Q: The target is a DUF2057 domain-containing protein from unclassified Shewanella.

Target sequence: MSKVIRCLFCLSIIISSFSSHAEYIVEVTLDINGMYQGKQEIGLQESKTLKKTDNTVLLLISQSYVHDNYATLNYTVIEYLISDPETRNELKLPSISTLVNNEASLSLGDDLSYSVTVREVNK

Starting minibinder: DLQEFLDILSELSEELIAVLKAGELDSEELRELIPETVKDFLKSNDFKKDVSVKFNDDKGRFDITFKRGGDKFEMFFFRKPN

Backbone model:
């Protein structure tokens, strides 16, 4: 096995490593009929409490990712009982895609709308 | 119910994102393929009224609208840049 093959393999690893270091936050505007209306900033792989009452928590879960400036946004909204978190309702939102720094949205009449803008986080 | 509609739209969204994410088709090819894909999917799920698929050249974005039971549905999908 020649040293040239080893060099090509190492170069491939280095290129892949460079492409994976960007950090992102998503500006989400969410309107669920009669349940929640608001704006949030959420990470790509983050869970965030939208609303809390005496009895219930409304939770937003992001399982989103970005590759080559192209984002796929996946959200689940969970309403659960504080006294029994396994007693819950889940609303899985349709995936949407967007370019970083561009707004994308989905609406279903008066029942649901959400819009997202992905921003790169500067360090 | 609402979740049933969301599941149907999630299936459409996944199919469209897969095509747009691949980045193998140019804008002219996508302008032919995306409307056909949307209309075929919506026809198979009884959502064939008032379907509009428009391409925004400035943003590289498909704007999809359709109606069911008097409700308007809108979805925006970006093409992956080359």
């Amino acid at each position: 096995m020649s040293k040239v093959i080893r060099c090509l393999f190492c170069l491939s690893i280095i290129i892949s490593s460079f492409s994976s270091h960007a950090e992102y936050i998503v500006e989400v505007t969410l309107d669920i009929n009669g349940m929640y209306q608001g704006k949030q900033e959420i990470g790509l792989q983050e869970s965030k409490t939208l609303k809390k009452t005496d009895n219930t928590v409304l939770l937003l879960i992001s399982q989103s990712y970005v590759h080559d400036n192209y984002a796929t946004l996946n959200y689940t909204v969970i309403e659960y009982l504080i006294s029994d978190p396994e007693t819950r309702n889940e609303l899985k939102l349709p995936s949407i895609s967007t370019l970083v720094n561009n707004e994308a949205s989905l609406s279903l009449g008066d029942d649901l709308s959400y819009s997202v803008t992905v921003r790169e986080v500067n360090k | 119910d609402l979740q049933e509609f969301l599941d149907i739209l999630s299936e459409l969204s996944e199919e469209l994102i897969a095509v747009l994410k691949a980045g193998e088709l140019d804008s002219e090819e996508l302008r032919e393929l995306i409307p056909e894909t949307v209309k075929d999917f919506l026809k198979s799920n009884d959502f064939k009224k008032d379907v509009s698929v428009k391409f925004n050249d400035d943003k590289g974005r498909f704007d999809i609208t359709f109606k069911r039971g008097g409700d308007k549905f809108e979805m925006f999908f970006f093409r992956k840049p080359n």

A: All structures and binding outcomes here are computer predictions, not measurements.

Q: What does Ser10→Ala do in the binder's first helix?

A: It is predicted to destabilize the complex. Ser10 only grazes the target's Leu93 and Pro94, yet the mutant has no reliable bound arrangement. Those faint contacts do not explain the result.

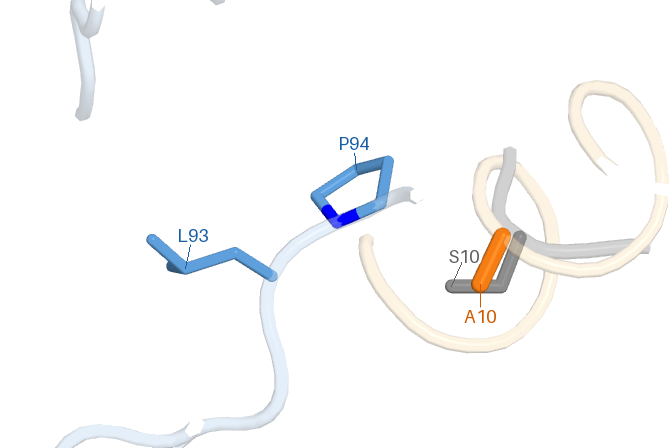
Ser10→Ala near the target's Leu93 and Pro94, with the old side chain gray, the new one orange and target residues blue. The close-ups each come from a single predicted structure, whose polar contacts are dashed; the text goes by what most predictions agree on, which may be fewer bonds.

Q: And Leu6→Asp, a turn earlier?

A: A predicted loss. Leu6 rests against the target's Leu91, Pro94 and Leu108, while the mutant cannot be placed with confidence. Burying a charge in this nonpolar patch is probably costly.

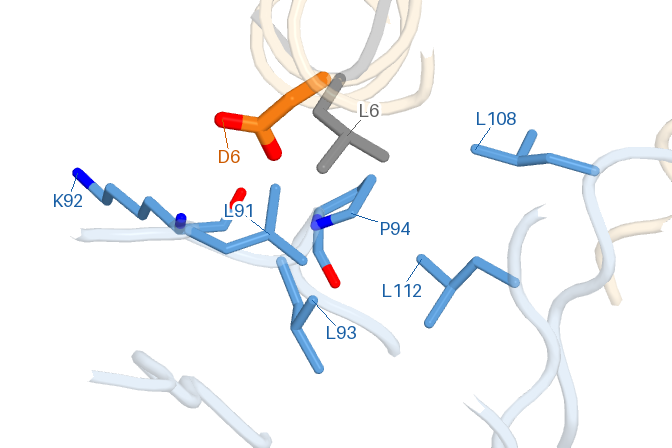
Leu6→Asp, overlaid on the earlier pose, with target Leu91, Pro94 and Leu108.

Q: What about Ala18→Pro/Phe76→Ile, in the first helix and third strand?

A: The predicted gain is large, and this becomes the parent sequence. Position 18 makes no lasting target contact either way. Ile76 keeps the backbone hydrogen bond to target Ser105 but gives up phenylalanine's packing there. Binder Phe77 now meets target Ile96, binder Phe78 gains a backbone bond to target Ser97, and binder Asp71 no longer sits near the like-charged target Asp111. Branched isoleucine may favor strand pairing, though neither replacement is tested alone.

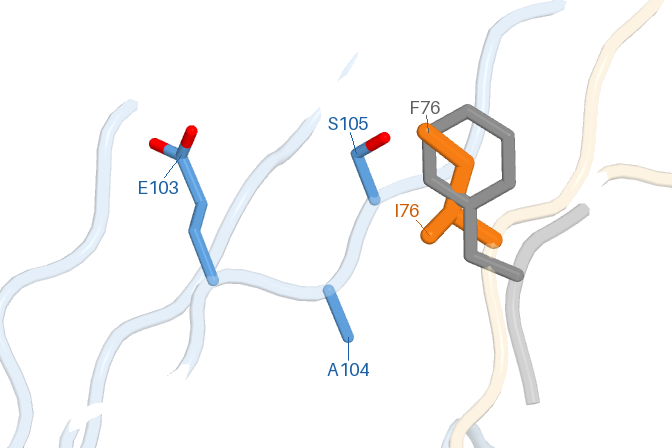
Phe76→Ile beside target Glu103, Ala104 and Ser105.

Q: How does Glu74→Lys fare on that strand?

A: It is predicted to stabilize the complex and is carried into the parent sequence. Both residues make the same backbone hydrogen bond to target Ser107, so the contacts give no reason. A positive charge may suit a target face bearing Glu103 and Asp111, but no new salt bridge appears.

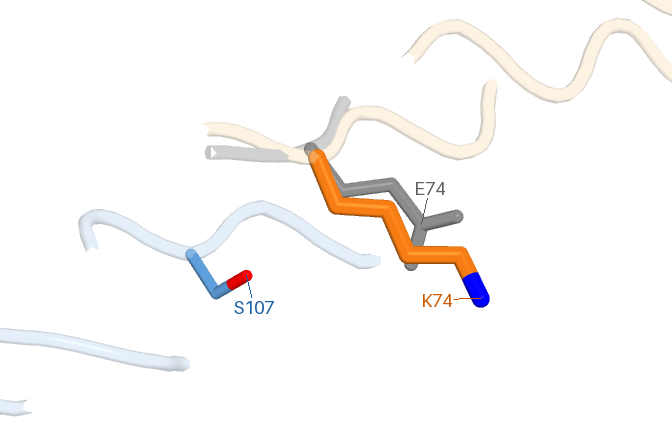
Glu74→Lys beside target Ser107.

Q: Suppose the strand takes Lys72→Leu/Phe78→Thr?

A: A large predicted loss follows. Leu72 preserves the backbone bond to target Gly109. Thr78 keeps its backbone bonds, still touches target Thr98 and Leu99, and adds a hydrogen bond to Thr98, but loses the ring's reach to target Asn102 and Ala104. This mutant alone cannot separate the two effects.

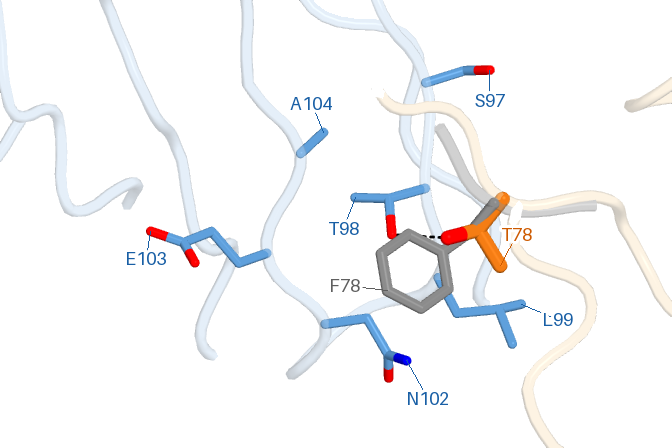
Phe78→Thr with target Thr98, Leu99, Asn102 and Ala104.

Q: And Phe78→Thr by itself?

A: It is predicted to destabilize the complex greatly, so this replacement suffices for a loss of that size. Packing on target Asn102 and Ala104 again disappears. The added hydrogen bond apparently cannot make up for the surface an aromatic ring covers.

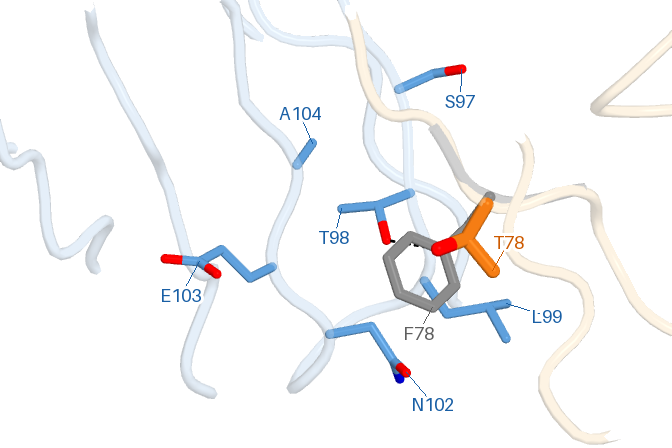
Phe78→Thr alone, with target Ser97 through Leu99 and Asn102 through Ala104.

Q: What happens with Leu2→Pro/Leu20→Asn, far apart along the first helix?

A: The predicted loss is large, with no dependable docking. Leu2 only brushes target Leu91, Leu108 and Asp111, and Leu20 is similarly marginal at target Tyr70 and Ser97. Either leucine may help support the binder's own fold.

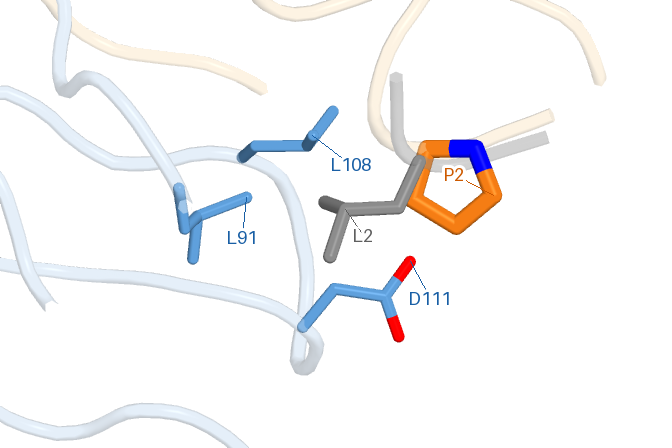
Leu2→Pro, overlaid on the earlier pose, with target Leu91, Leu108 and Asp111.

Q: How about Phe77→Leu in the third strand?

A: This is predicted to destabilize the complex severely. Phe77 lies against target Ile96, and the mutant finds no convincing placement. Leucine is also hydrophobic, so the ring's size or flat shape seems to matter.

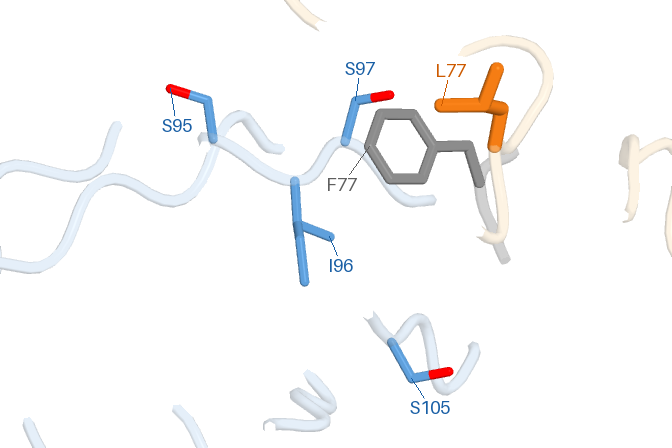
Phe77→Leu, overlaid on the earlier pose, with target Ser95, Ile96, Ser97 and Ser105.

Q: What does Lys59→Arg do in a binder loop?

A: Predicted binding is essentially unchanged. Lysine skims target Leu99, and arginine skims both Leu99 and Asn102. The charge is retained, and such peripheral contacts probably contribute little.

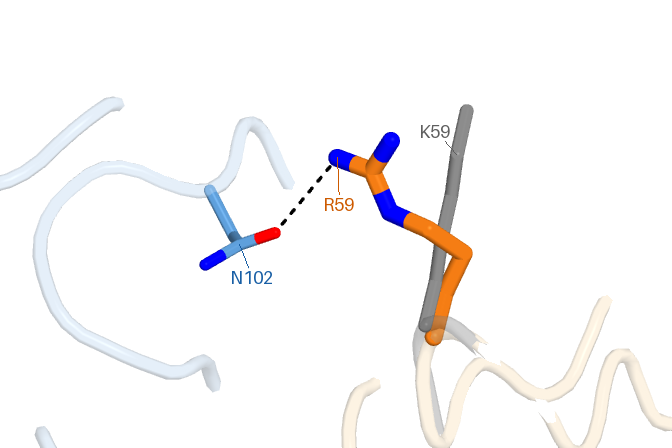
Lys59→Arg near target Asn102.

Q: And Phe5→Val in the first helix?

A: The prediction is about level. Valine still touches target Leu108, so a smaller nonpolar group appears sufficient. Binder Leu6 picks up target Leu112, while binder Leu9 loses target Leu106.

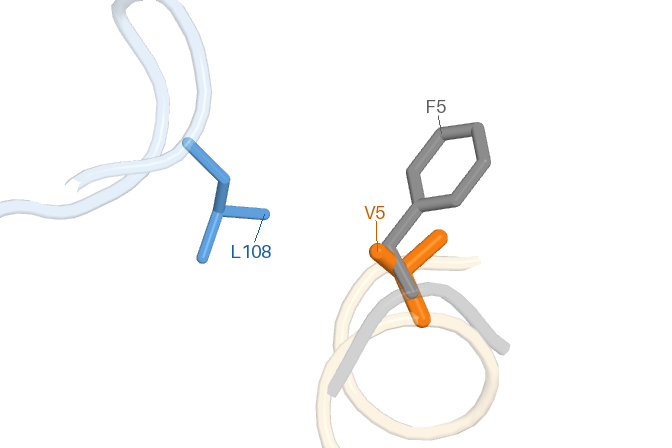
Phe5→Val beside target Leu108.

Q: What comes of Leu20→His?

A: A large predicted loss, leaving the binder's position uncertain. Leu20's slight contact with target Tyr70 and Ser97 hardly accounts for it. Both mutants with a polar residue here fare badly, which suggests that leucine helps hold the binder in shape.

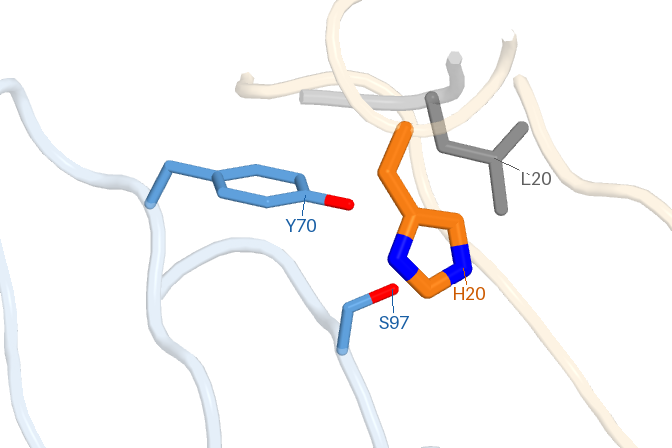
Leu20→His, overlaid on the earlier pose, with target Tyr70 and Ser97.

Q: What about Leu9→Met/Arg79→Lys, in the helix and strand respectively?

A: There is no appreciable predicted change. Flexible, nonpolar Met9 retains target Pro94 and Leu106 and also reaches Leu108. Lys79, like arginine, is positive and only grazes target Tyr70 and Leu99. Both replacements conserve the chemistry, and the extra packing brings no evident benefit.

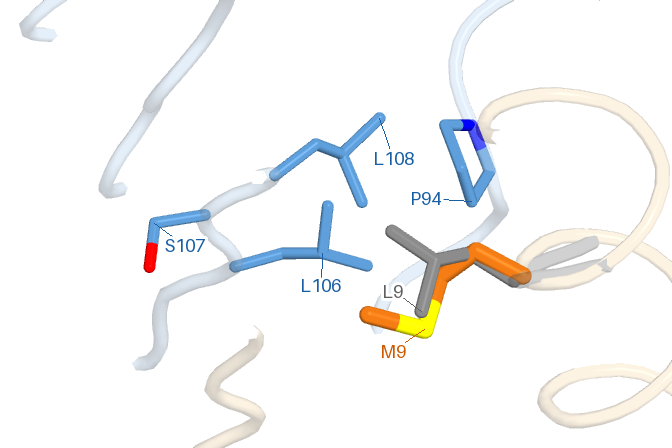
Leu9→Met with target Pro94, Leu106 and Leu108.

Q: And Ile76→Leu/Arg79→Met, both in the strand?

A: Together they are predicted to destabilize the complex sharply. Leu76 still bonds to target Ser105 through its backbone, and Met79 remains marginal. However, binder Phe77 loses target Ile96, and binder Phe78 loses its backbone bond to target Ser97, the very contacts that arrived with Pro18 and Ile76. That hints at a role for branching next to the backbone at 76, although the charge lost at 79 could also matter.

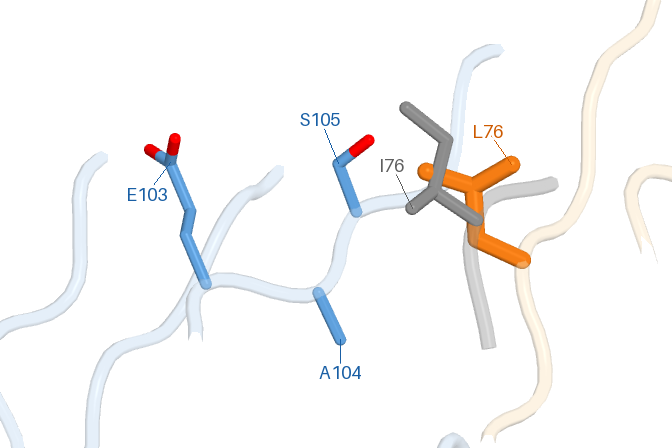
Ile76→Leu beside target Glu103, Ala104 and Ser105.

Q: How does the binder respond to Leu6→His/Phe73→Gln, in helix and strand?

A: Predicted binding stays about the same, though the binder shifts. His6 keeps target Pro94 but not Leu91, and Gln73 still touches target Leu108. Binder Ser13 moves its hydrogen bond from the backbone of target Ser95 to that of Ser97. The shift may accommodate these polar residues, which are typically uncharged, unlike the earlier Asp6.

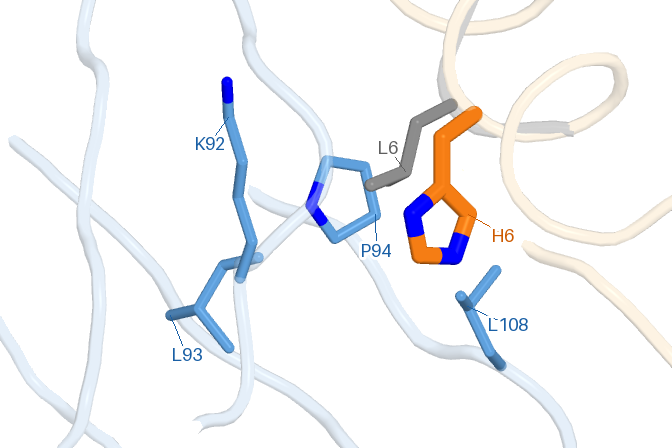
Leu6→His, with the old binder overlaid on the new pose, near target Leu93, Pro94 and Leu108.

Q: What about the neighboring replacements Phe77→Leu/Phe78→Ile?

A: They bring a large predicted loss and no trustworthy bound structure. Gone are the rings that meet target Ile96 and cover target Thr98, Leu99, Asn102 and Ala104. Leu77 alone already does comparable damage, so the share due to Ile78 is unknown.

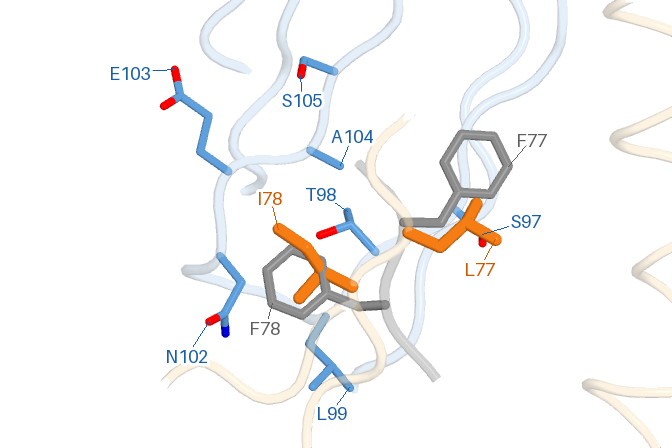
Phe77→Leu/Phe78→Ile, overlaid on the earlier pose, with target Ser97, Thr98, Leu99 and Ala104.

Q: And Ser10→Met/Phe73→Tyr?

A: The pair is predicted to destabilize the complex. Met10 touches target Pro94 and Tyr73 touches target Leu108, as their predecessors do in the parent sequence. Binder Leu9 loses target Leu106, but other helix contacts form, so the cause is unclear. Since alanine at 10 also fares worse, serine itself may be preferred.

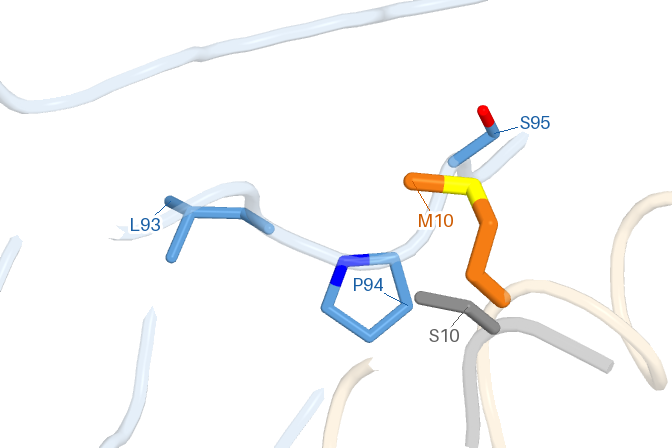
Ser10→Met with target Leu93, Pro94 and Ser95.

Q: What does Leu2→Glu do at the start of the helix?

A: It gives a predicted loss. Glu2 makes no lasting target contact, and the binder shifts: its Phe5, Leu6 and Leu9 come away from target Leu108, Leu91 and Pro94, respectively. A negative charge may be unwelcome beside those leucines and target Asp111.

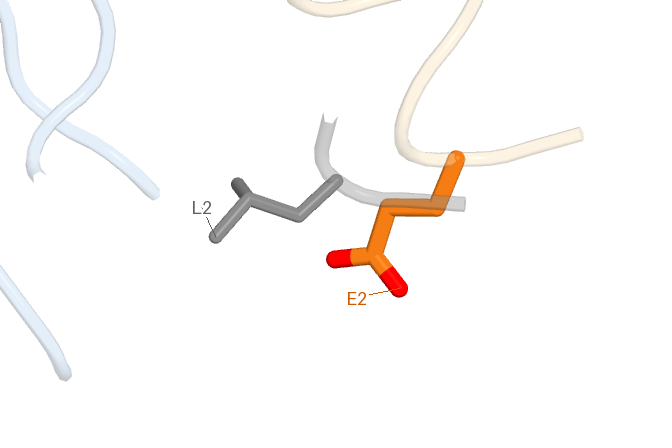
Leu2→Glu, with the old binder overlaid on the new pose and no target residue close enough to draw.

Q: What about Arg79→Lys/Lys80→Leu, where the strand runs into a loop?

A: The predicted loss is large, and no clear binding mode remains. In the parent sequence, Lys80 forms a salt bridge with target Asp68 and leans on target Tyr70. Leucine cannot pair with that charge. Since Lys79 is tolerated alongside Met9, Leu80 is the likelier cause.

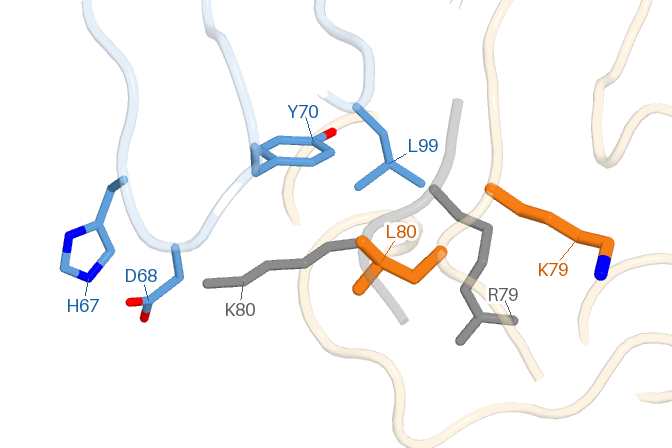
Arg79→Lys/Lys80→Leu with target Asp68, Tyr70 and Leu99.

Q: And Phe73→Leu/Arg79→Lys in the strand?

A: This is predicted to stabilize the complex and becomes the parent sequence. Leu73 keeps the contact with target Leu108, and Lys79 stays peripheral. Binder Asp71 gains packing on target Gly109, and binder Phe78 adds a hydrogen bond from its backbone to target Ser97. A smaller residue at 73 may let the strand sit closer, but neither replacement is isolated.

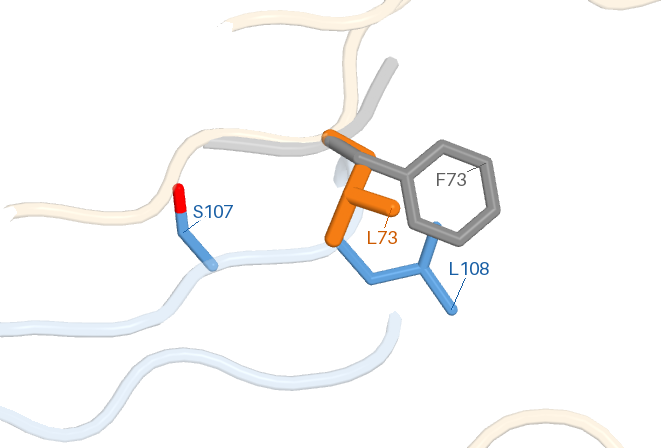
Phe73→Leu beside target Ser107 and Leu108.

Q: Which design comes out best?

A: That last mutant, which carries Ala18→Pro/Phe73→Leu/Glu74→Lys/Phe76→Ile/Arg79→Lys. It has a confidently modelled interface and a large predicted gain over the start.

Final sequence: DLQEFLDILSELSEELIPVLKAGELDSEELRELIPETVKDFLKSNDFKKDVSVKFNDDKGRFDITFKRGGDKLKMIFFKKPN

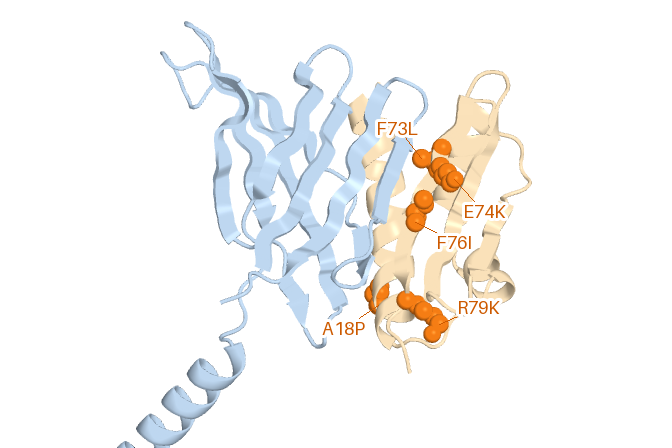
The final complex, with the target pale blue, the binder pale orange and side chains that differ from the start as orange spheres.

Q: What does this target want from a binder?

A: The predictions favor a strand that pairs through its backbone at binder positions 72, 74, 76 and 78 with target Gly109, Ser107, Ser105 and Ser97. They favor phenylalanine at 77 against target Ile96, phenylalanine at 78 reaching target Asn102 and Ala104, and lysine at 74. Lysine at 80 opposite target Asp68, isoleucine at 76 and leucine at 73 also look suitable, though that evidence comes from paired replacements.

Alongside, the binder's helix covers target Leu91, Pro94, Leu106 and Leu108 with nonpolar residues at 5, 6 and 9, which tolerate some variation. Its Ser13, Ile17 and Lys21 extend the interface across target Ser95, Ile96 and Tyr70. The predictions argue against acidic residues at binder positions 2 and 6, smaller side chains at 77 and 78, and polar ones at 20. They also favor keeping the binder's Ser10, which, like its Leu20, matters more than its light contacts suggest.